Replacements in a minibinder against an NYN domain-containing protein

The target was an NYN domain-containing protein, or possibly one domain of it: MTEETLTLYDDLVREFTHNYPRGARLLAVASIDADRSRVFASHLAEAMERQGIDTRQVTAEGRDEAALRTEVVEPFRAERPDAAILISGDTELLTPEIRGLWHHTLWLVAGDERPYTAASAIVDVTDPAHPTRRFADFCAVPPSVKP

The starting design was a 94-residue minibinder: SEEVRRLIAETLRKAVKDSVELAKEEPIPDLHVRYFLFKEQFKFRVHELREKHGISLRLILEVFKEVVEEFKDDPEVYKVMKEVLKEFEKHVNR

A model of the two together, with the target as the first chain:
């Protein structure tokens, strides 16, 4: 993994933890290829651990909203951890029925694939050794929000 | 039309509801976290309205201005929605 690729994962983690600095935090990693999502999530988890964030990984494995909620989300939240959970899967993770479960979402594209949903970040993984970030329209650099 | 405007409003209210429910699970639901929770749900619902229903961003903006005012009496929600509205309006007018 190149230095630039490590920087990408680290930057994605910094954005996630900047937005959601504490508690039981849920991040979805989605693409048209669930194995691609899982591999990307494993690298992202390594970056989270490097930054001192307790991290868990789960594959969606075809679960619908109810199963994701009862088998993954609710048990994780019930522990009240200061941790992140990375859920990897296919495009079902970003559907209207499921999207509301997640704090943060990553959409992975390769080749001619087009983003079809708004995500917190879009990552081009055409070359898995050199992923690059595309900035989505409305979800780009967030404004400062004063308490 | 009236039916389309109602669909937009109901969809945007769903974004508010979902963000508030996520905020209940936060150990410290400050304005920072509330902003990102709402912005994520709002962006997703706008995308849904555009892609699934073919609704223009301009019409979504018009209705969103009205929906925001429904939450005037909830300062934490209202402040967050006003900030997202400002950003969205800039995006639509780009």
């Amino acid at each position: 993994m190149t230095e630039e690729t490590l920087t990408l994962y680290d930057d994605l983690v910094r954005e996630f933890t900047h937005n959601y600095p504490r508690g039981a935090r849920l991040l979805a990693v989605a693409s048209i290829d669930a194995d691609r999502s899982r591999v990307f999530a494993s690298h992202l988890a390594e970056a989270m651990e490097r930054q001192g964030i307790d991290t868990r990984q789960v594959t969606a494995e075809g679960r619908d909203e109810a199963a994701l909620r009862t088998e993954v989300v609710e048990p994780f939240r019930a522990e009240r951890p200061d941790a992140a959970i990375l859920i990897s899967g296919d495009t079902e993770l970003l559907t209207p029925e499921i999207r509301g479960l997640w704090h943060h979402t990553l959409w992975l594209v390769a080749g001619d694939e087009r983003p079809y949903t708004a995500a917190s970040a879009i990552v081009d993984v055409t070359d898995p050794a050199h992923p690059t970030r595309r900035f989505a329209d409305f979800c780009a650099v967030p404004p400062s929000v004063k308490p | 039309s009236e039916e389309v405007r109602r669909l937009i409003a109901e969809t945007l209210r769903k974004a508010v509801k979902d963000s508030v429910e996520l905020a209940k699970e936060e150990p410290i639901p400050d304005l920072h976290v509330r902003y990102f929770l709402f912005k994520e749900q709002f962006k997703f619902r706008v995308h849904e309205l555009r892609e699934k229903h073919g609704i223009s961003l301009r019409l979504i903006l018009e209705v969103f201005k009205e929906v925001v005012e429904e939450f005037k009496d909830d300062p934490e929600v209202y402040k967050v929605m006003k900030e997202v509205l400002k950003e969205f309006e800039k995006h639509v007018n780009r």

All structures and binding changes described here were predicted by computation, not observed in experiments.

The short version for p.Glu40Leu with p.Glu83Arg: likely much worse binding than the starting design. In helix 2, binder Glu40 had formed a salt bridge with target Arg99 and a hydrogen bond to target Ser120, whereas binder Glu83 in helix 4 had no lasting contact. The mutant could not be placed reliably on the target. Leucine can make neither polar bond, so position 40 was the likelier cause.

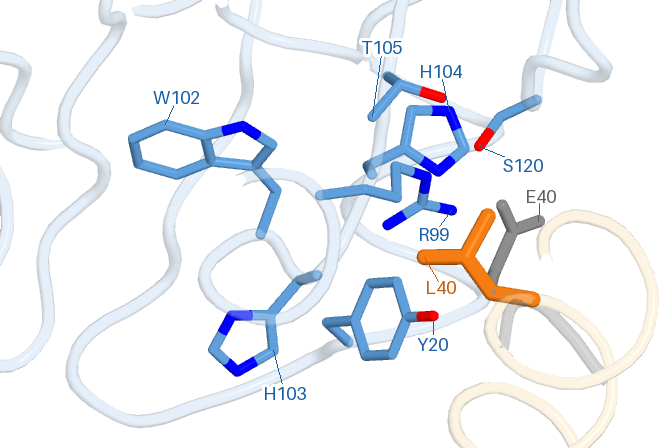
Binder p.Glu40Leu overlaid on the earlier pose, with the old side chain gray, the new one orange, and target residues including Arg99 and Ser120 blue. The close-ups each come from a single predicted structure, whose polar contacts are dashed; the text follows the consensus of the predictions, so the two can differ.

Predicted binding to the target, given p.His32Phe, dropped steeply. Binder His32 in helix 2 had hydrogen-bonded to the backbone of target His18 and Asn19. Phenylalanine lay against both residues but lacked the ring nitrogens needed for those bonds, which may have mattered in this setting. Binder Lys43 also lost its hydrogen bond to the backbone of target Ala119.

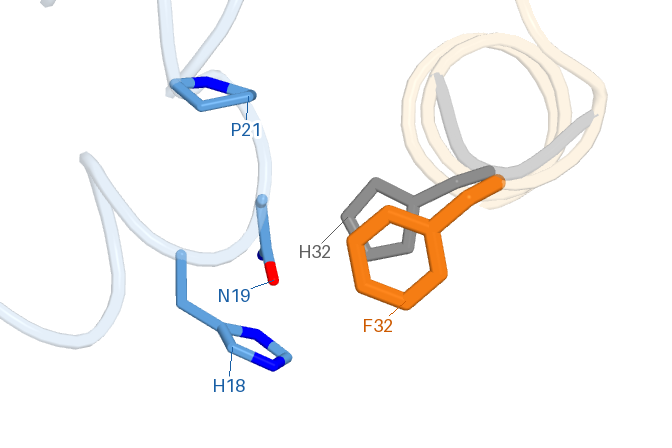
Binder p.His32Phe beside target His18, Asn19 and Pro21.

Owing to p.Ile28Glu and p.Val33Ser, the modelled complex weakened greatly. Binder loop residue Ile28 had rested on target Arg22 and bonded to it through its own backbone; glutamate only grazed that arginine, despite their opposite charges. In helix 2, binder Ser33 made scant contact, like the valine before it. A loosened loop was a plausible cause, although neither replacement was tested alone.

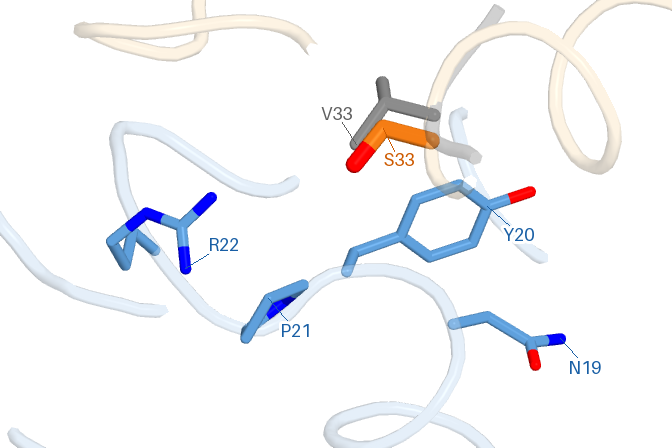
Binder p.Val33Ser near target Asn19, Tyr20, Pro21 and Arg22.

Due to p.Ile28Leu and p.Val33Ala, the predicted interaction was severely undermined. Binder Leu28 also lost the hold on target Arg22, and binder Ala33 hardly reached the target. The salt bridge from binder Asp30 to target Arg22 disappeared, although helix 1 gained backbone bonds to target Arg77. Keeping both positions nonpolar was apparently not enough.

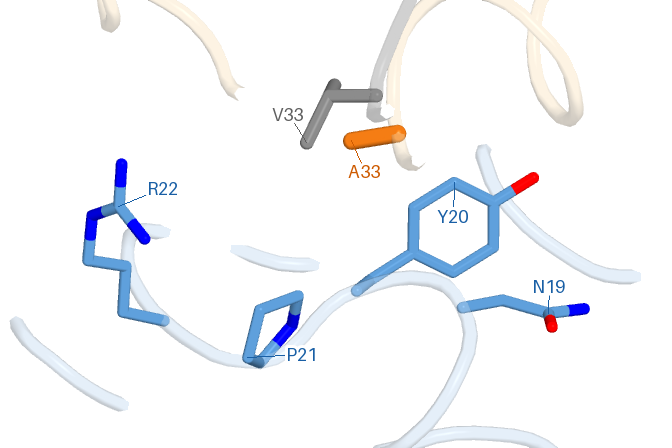
Binder p.Val33Ala near target Asn19, Tyr20, Pro21 and Arg22.

The affinity of the mutant with p.Leu37Phe and p.Lys79Phe was estimated to be far lower than that of the running best, still the starting design. Binder Phe37 in helix 2 met target Tyr20 and His103 as leucine had, and position 79 in helix 4 stayed out of the interface. Binder Glu26 exchanged its bond to target His103 for a salt bridge with target Arg22. These contacts did not explain so large a loss.

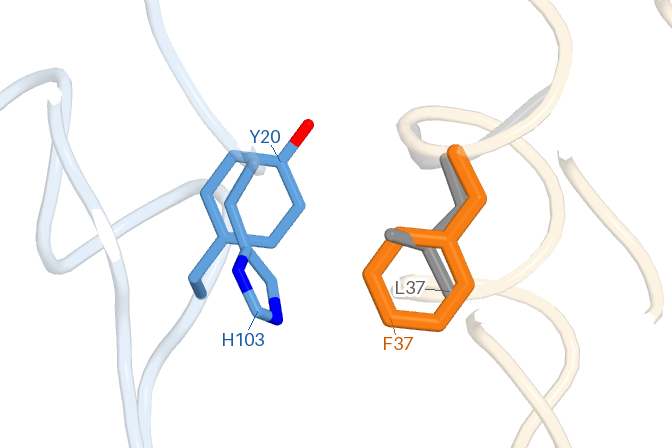
Binder p.Leu37Phe beside target Tyr20 and His103.

For p.Glu26Tyr, the computed consequence was that binding worsened greatly. Binder loop residue Glu26 had hydrogen-bonded to target His103. Tyrosine instead leaned on target Tyr20 and Arg22 and bonded to the latter's backbone. Packing was lost between binder Pro27 and target Arg22 and between binder Glu48 and target Pro96, so the bulky ring may have gained its contacts at the expense of others.

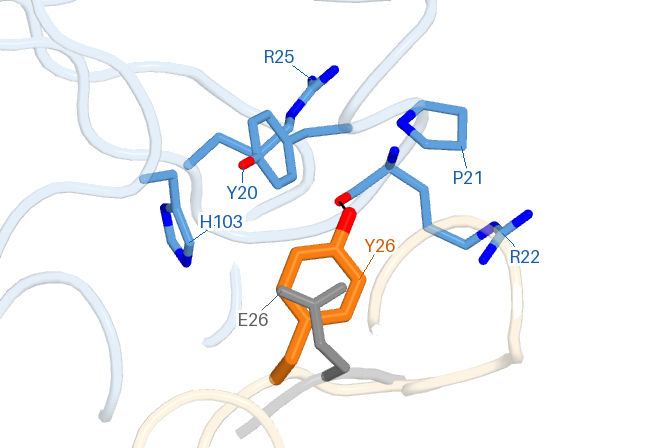
Binder p.Glu26Tyr with target Tyr20, Arg22 and His103.

In short, p.Leu22Ser with p.Phe44Leu likely meant much worse binding. Binder Phe44 in helix 2 had covered target Thr95, Pro96 and Arg99, while binder Leu22 in helix 1 had only brushed the target. No dependable bound arrangement emerged. Aromatic rings stack well on proline, making the lost ring a reasonable suspect, but serine could also have unsettled helix 1.

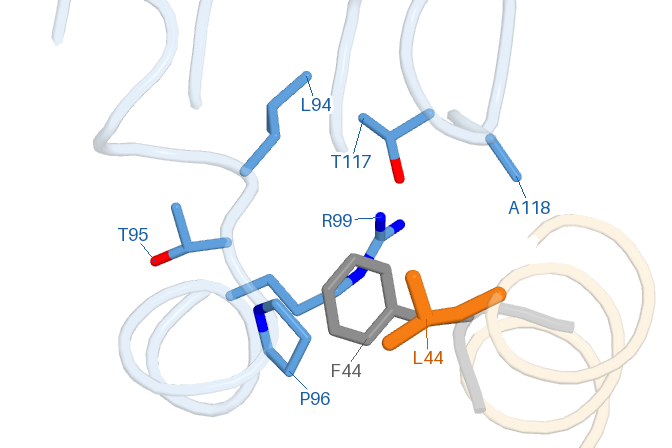
Binder p.Phe44Leu with target Leu94, Thr95, Pro96 and Arg99.

Given p.Tyr35Trp and p.His47Phe, both in helix 2, expected binding fell sharply. Binder His47 had sat against target Tyr116, Thr117 and Ala118, bonding to the backbone of the first two; binder Tyr35 had no persistent partner on the target. The mutant's placement was uncertain. Phenylalanine could not supply those hydrogen bonds, though the larger tryptophan may have contributed too.

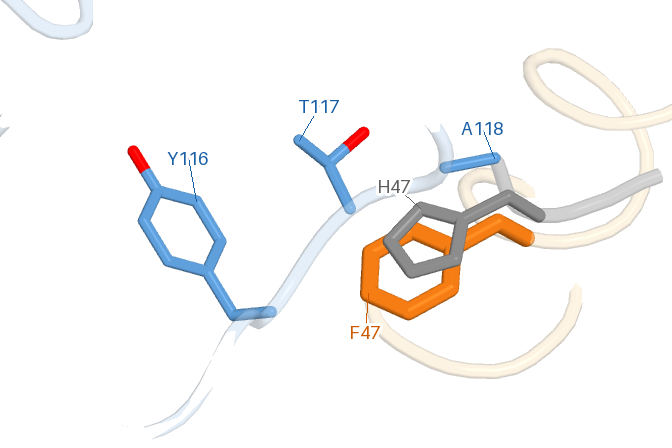
Binder p.His47Phe beside target Tyr116, Thr117 and Ala118.

Owing to p.Phe36Leu, the complex was predicted to weaken drastically. Binder Phe36 in helix 2 had lain along target His18, Asn19 and Tyr20, with its backbone bonded to the last. The leucine mutant had no trustworthy docked structure. A branched side chain offering neither a flat ring nor a polar group perhaps suited this partly polar patch poorly.

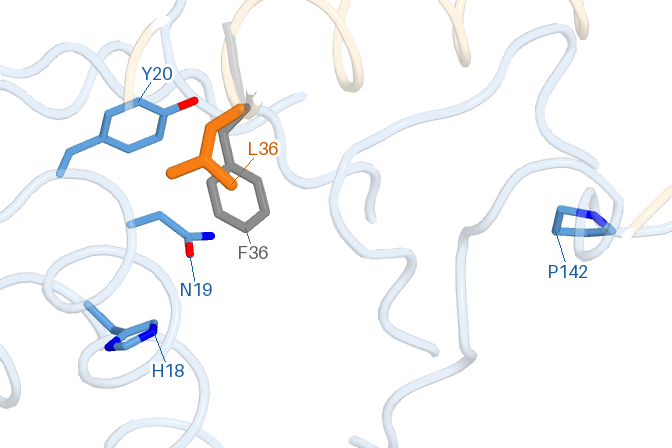
Binder p.Phe36Leu with target His18, Asn19, Tyr20 and Pro142.

Due to p.Phe42Asn and p.Lys79Glu, the modelled interaction was heavily undermined. Binder Phe42 in helix 2 had packed against target Phe138, a contact asparagine did not keep, while binder position 79 again had no steady partner. The binder shifted, and its Pro27 left target Arg22 and Gly23. Breaking the aromatic pair seemed the more probable cause.

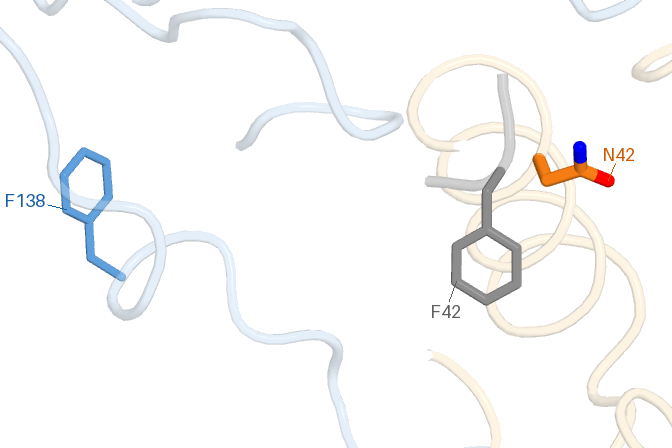
Binder p.Phe42Asn near target Phe138.

The p.Phe42Pro mutant's affinity was estimated to be lower than that of the running best. Contact with target Phe138 again vanished and the binder moved, losing among other bonds the salt bridge from its Asp30 to target Arg22. This supported a role for the ring, although proline, lacking a backbone amide hydrogen, may also have distorted helix 2.

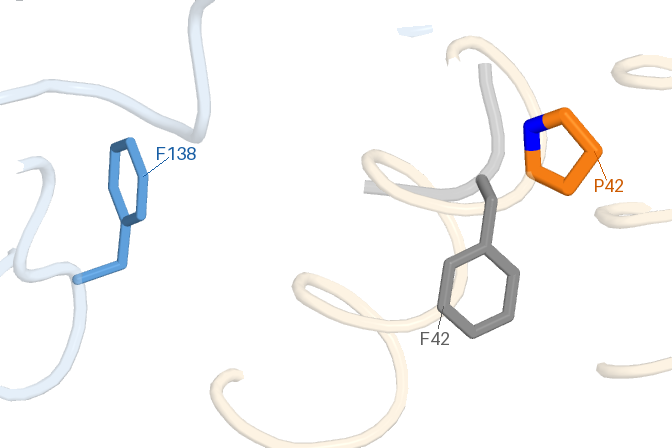
Binder p.Phe42Pro near target Phe138.

As for p.Glu40Arg, predicted binding worsened severely. The replacement put a positive charge where binder glutamate had paired with target Arg99 and bonded to target Ser120, and no reliable complex resulted. Repulsion was plausible, but the earlier leucine mutant also lacked a settled position, suggesting that loss of the carboxylate was the shared problem.

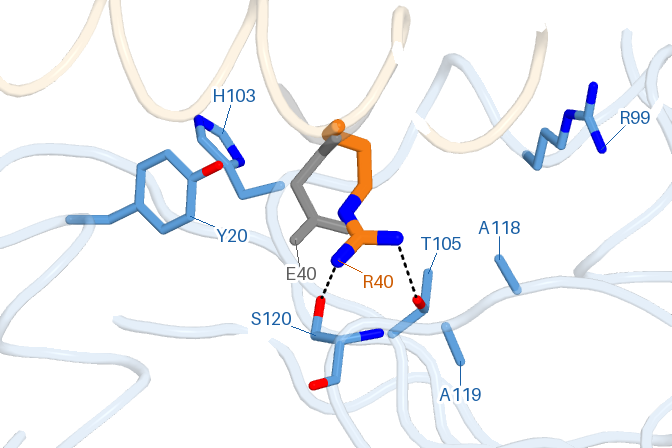
Binder p.Glu40Arg with target Tyr20, Arg99, His103 and Ser120.

The short version for p.Phe36Asn: likely better binding. Binder Asn36 gave up packing against target His18, kept it with target Asn19 and Tyr20, and added a hydrogen bond to the Asn19 backbone. That bond, unavailable to leucine, may have more than repaid the lost ring. Elsewhere, the backbone of binder Glu21 and Leu22 bonded to target Arg77 and binder Glu25 paired with target Arg80, while bonds to target His103 and Ala119 lapsed. This mutant became the running best.

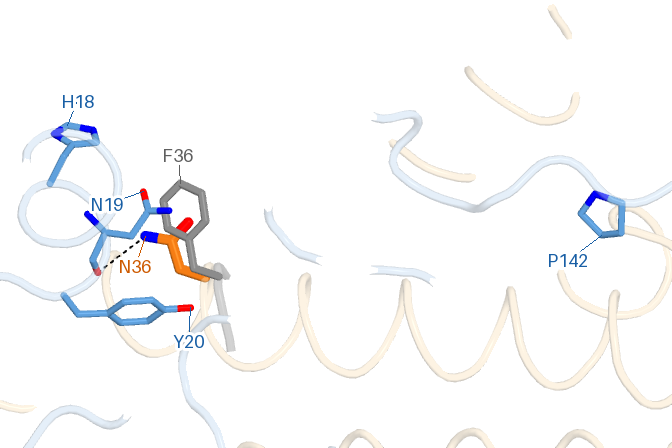
Binder p.Phe36Asn with target His18, Asn19, Tyr20 and Pro142.

Binding of the new running best, given p.Asp18Glu, was computed to drop steeply. Binder Asp18 in helix 1 had nestled against target Gly100, but glutamate made no sustained contact. The binder shifted, and the backbone bonds from its Glu21 and Leu22 to target Arg77 broke. Since the charge was unchanged, the extra length probably spoiled a close fit.

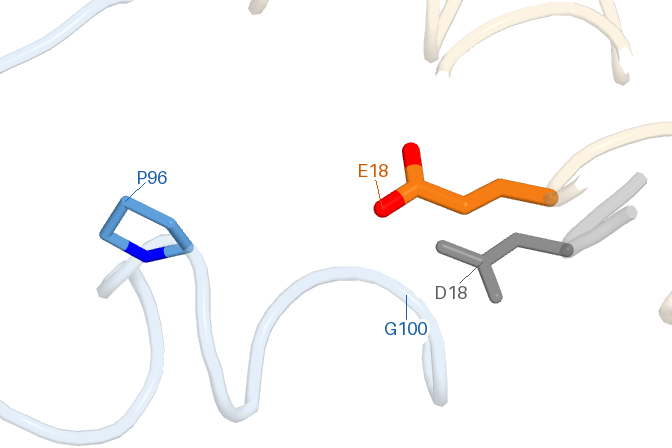
Binder p.Asp18Glu near target Pro96 and Gly100.

Owing to p.Arg45Tyr, the predicted complex became far weaker. Binder Arg45 in helix 2 had donated a hydrogen bond to the backbone of target Pro96, which tyrosine merely skimmed. Helix 1 again lost its backbone bonds to target Arg77. A rigid ring presumably could not reproduce arginine's flexible reach.

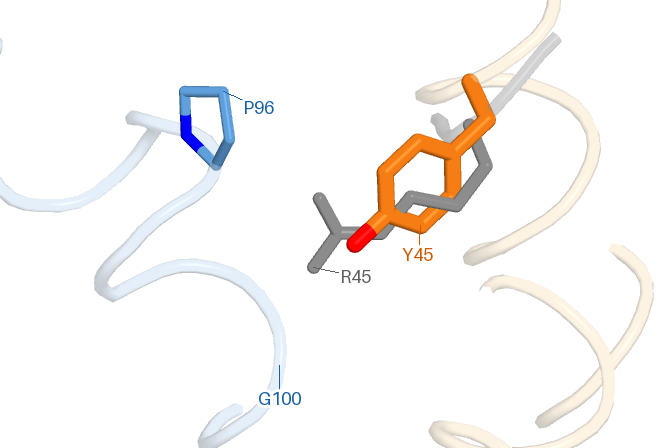
Binder p.Arg45Tyr near target Pro96 and Gly100.

Due to p.Asp18Glu combined with p.His32Phe, the computed interaction was badly undermined. Binder Glu18 again lost touch with target Gly100, and binder Phe32 rested on target His18 and Asn19 without histidine's hydrogen bond. The helix 1 bonds to target Arg77 were lost as with p.Asp18Glu alone, so that replacement may have been enough to cause the decline.

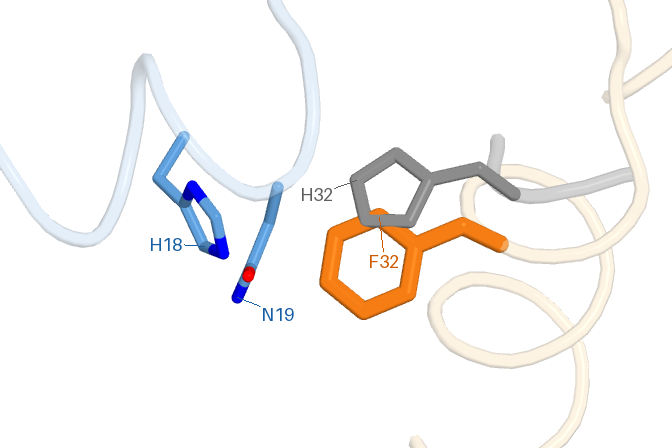
Binder p.His32Phe beside target His18 and Asn19.

With p.Ile28Pro and p.His32Phe, affinity was estimated to be higher than that of the running best. Binder Pro28 kept the backbone bond to target Arg22, unlike glutamate or leucine there, though isoleucine's packing was gone. Binder Phe32 stayed against target His18 without a hydrogen bond. Target Arg77 gained a salt bridge with binder Glu21 and a bond to the backbone of binder Lys24, and binder Val33 settled onto target Tyr20, while binder Glu25 and Glu26 lost salt bridges. Proline may have stiffened the loop in a shape that accommodated phenylalanine, but it was never tested alone. Both replacements were carried forward.

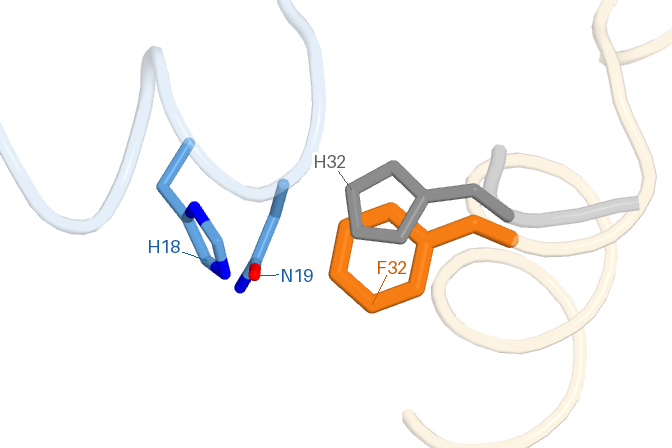
Binder p.His32Phe with target His18 and Asn19.

For p.Glu21Gln, the expected consequence was that binding worsened. Binder Gln21 in helix 1 retained the backbone hydrogen bond to target Arg77 but lost the salt bridge. Glutamine is nearly the same size as glutamate, which pointed to the missing charge as the cause.

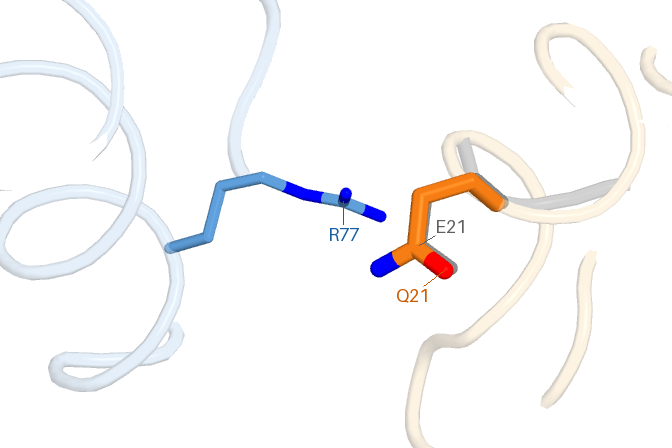
Binder p.Glu21Gln beside target Arg77.

The best design overall carried p.Ile28Pro, p.His32Phe and p.Phe36Asn, had a confidently modelled interface, and was predicted to bind far better than the start: SEEVRRLIAETLRKAVKDSVELAKEEPPPDLFVRYNLFKEQFKFRVHELREKHGISLRLILEVFKEVVEEFKDDPEVYKVMKEVLKEFEKHVNR

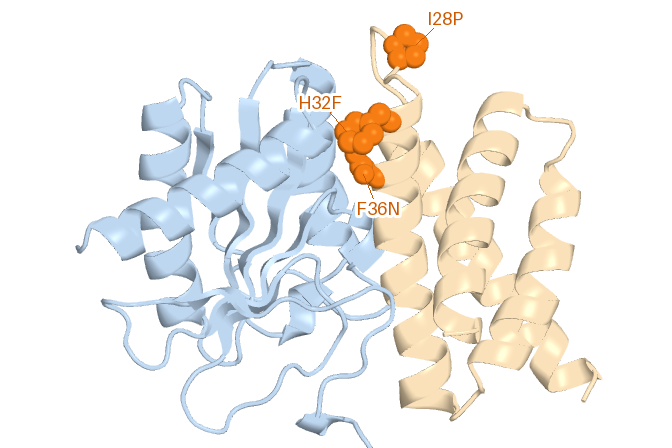
The whole final complex, with the target pale blue, the binder pale orange, and side chains that differ from the start as orange spheres.

The predictions favored an interface carried by binder helix 2. It called for a carboxylate at position 40 facing target Arg99 and Ser120, an aromatic ring at 42 against target Phe138, and side chains able to bond to the target backbone: asparagine at 36 for target Asn19 and arginine at 45 for target Pro96. Keeping binder Leu37, Phe44 and His47 also looked preferable, although that evidence came only from paired replacements.

In binder helix 1, the predictions favored a short aspartate at 18 against target Gly100 and a charged glutamate at 21 beside target Arg77. They also favored a loop whose backbone at 28 stayed bonded to target Arg22, and phenylalanine at binder position 32 fared well only alongside proline at 28. The binder changes to avoid, on these predictions, were removing the charge at 21 or 40, lengthening 18, losing the ring at 42, and introducing leucine at 36 or tyrosine at 26 or 45.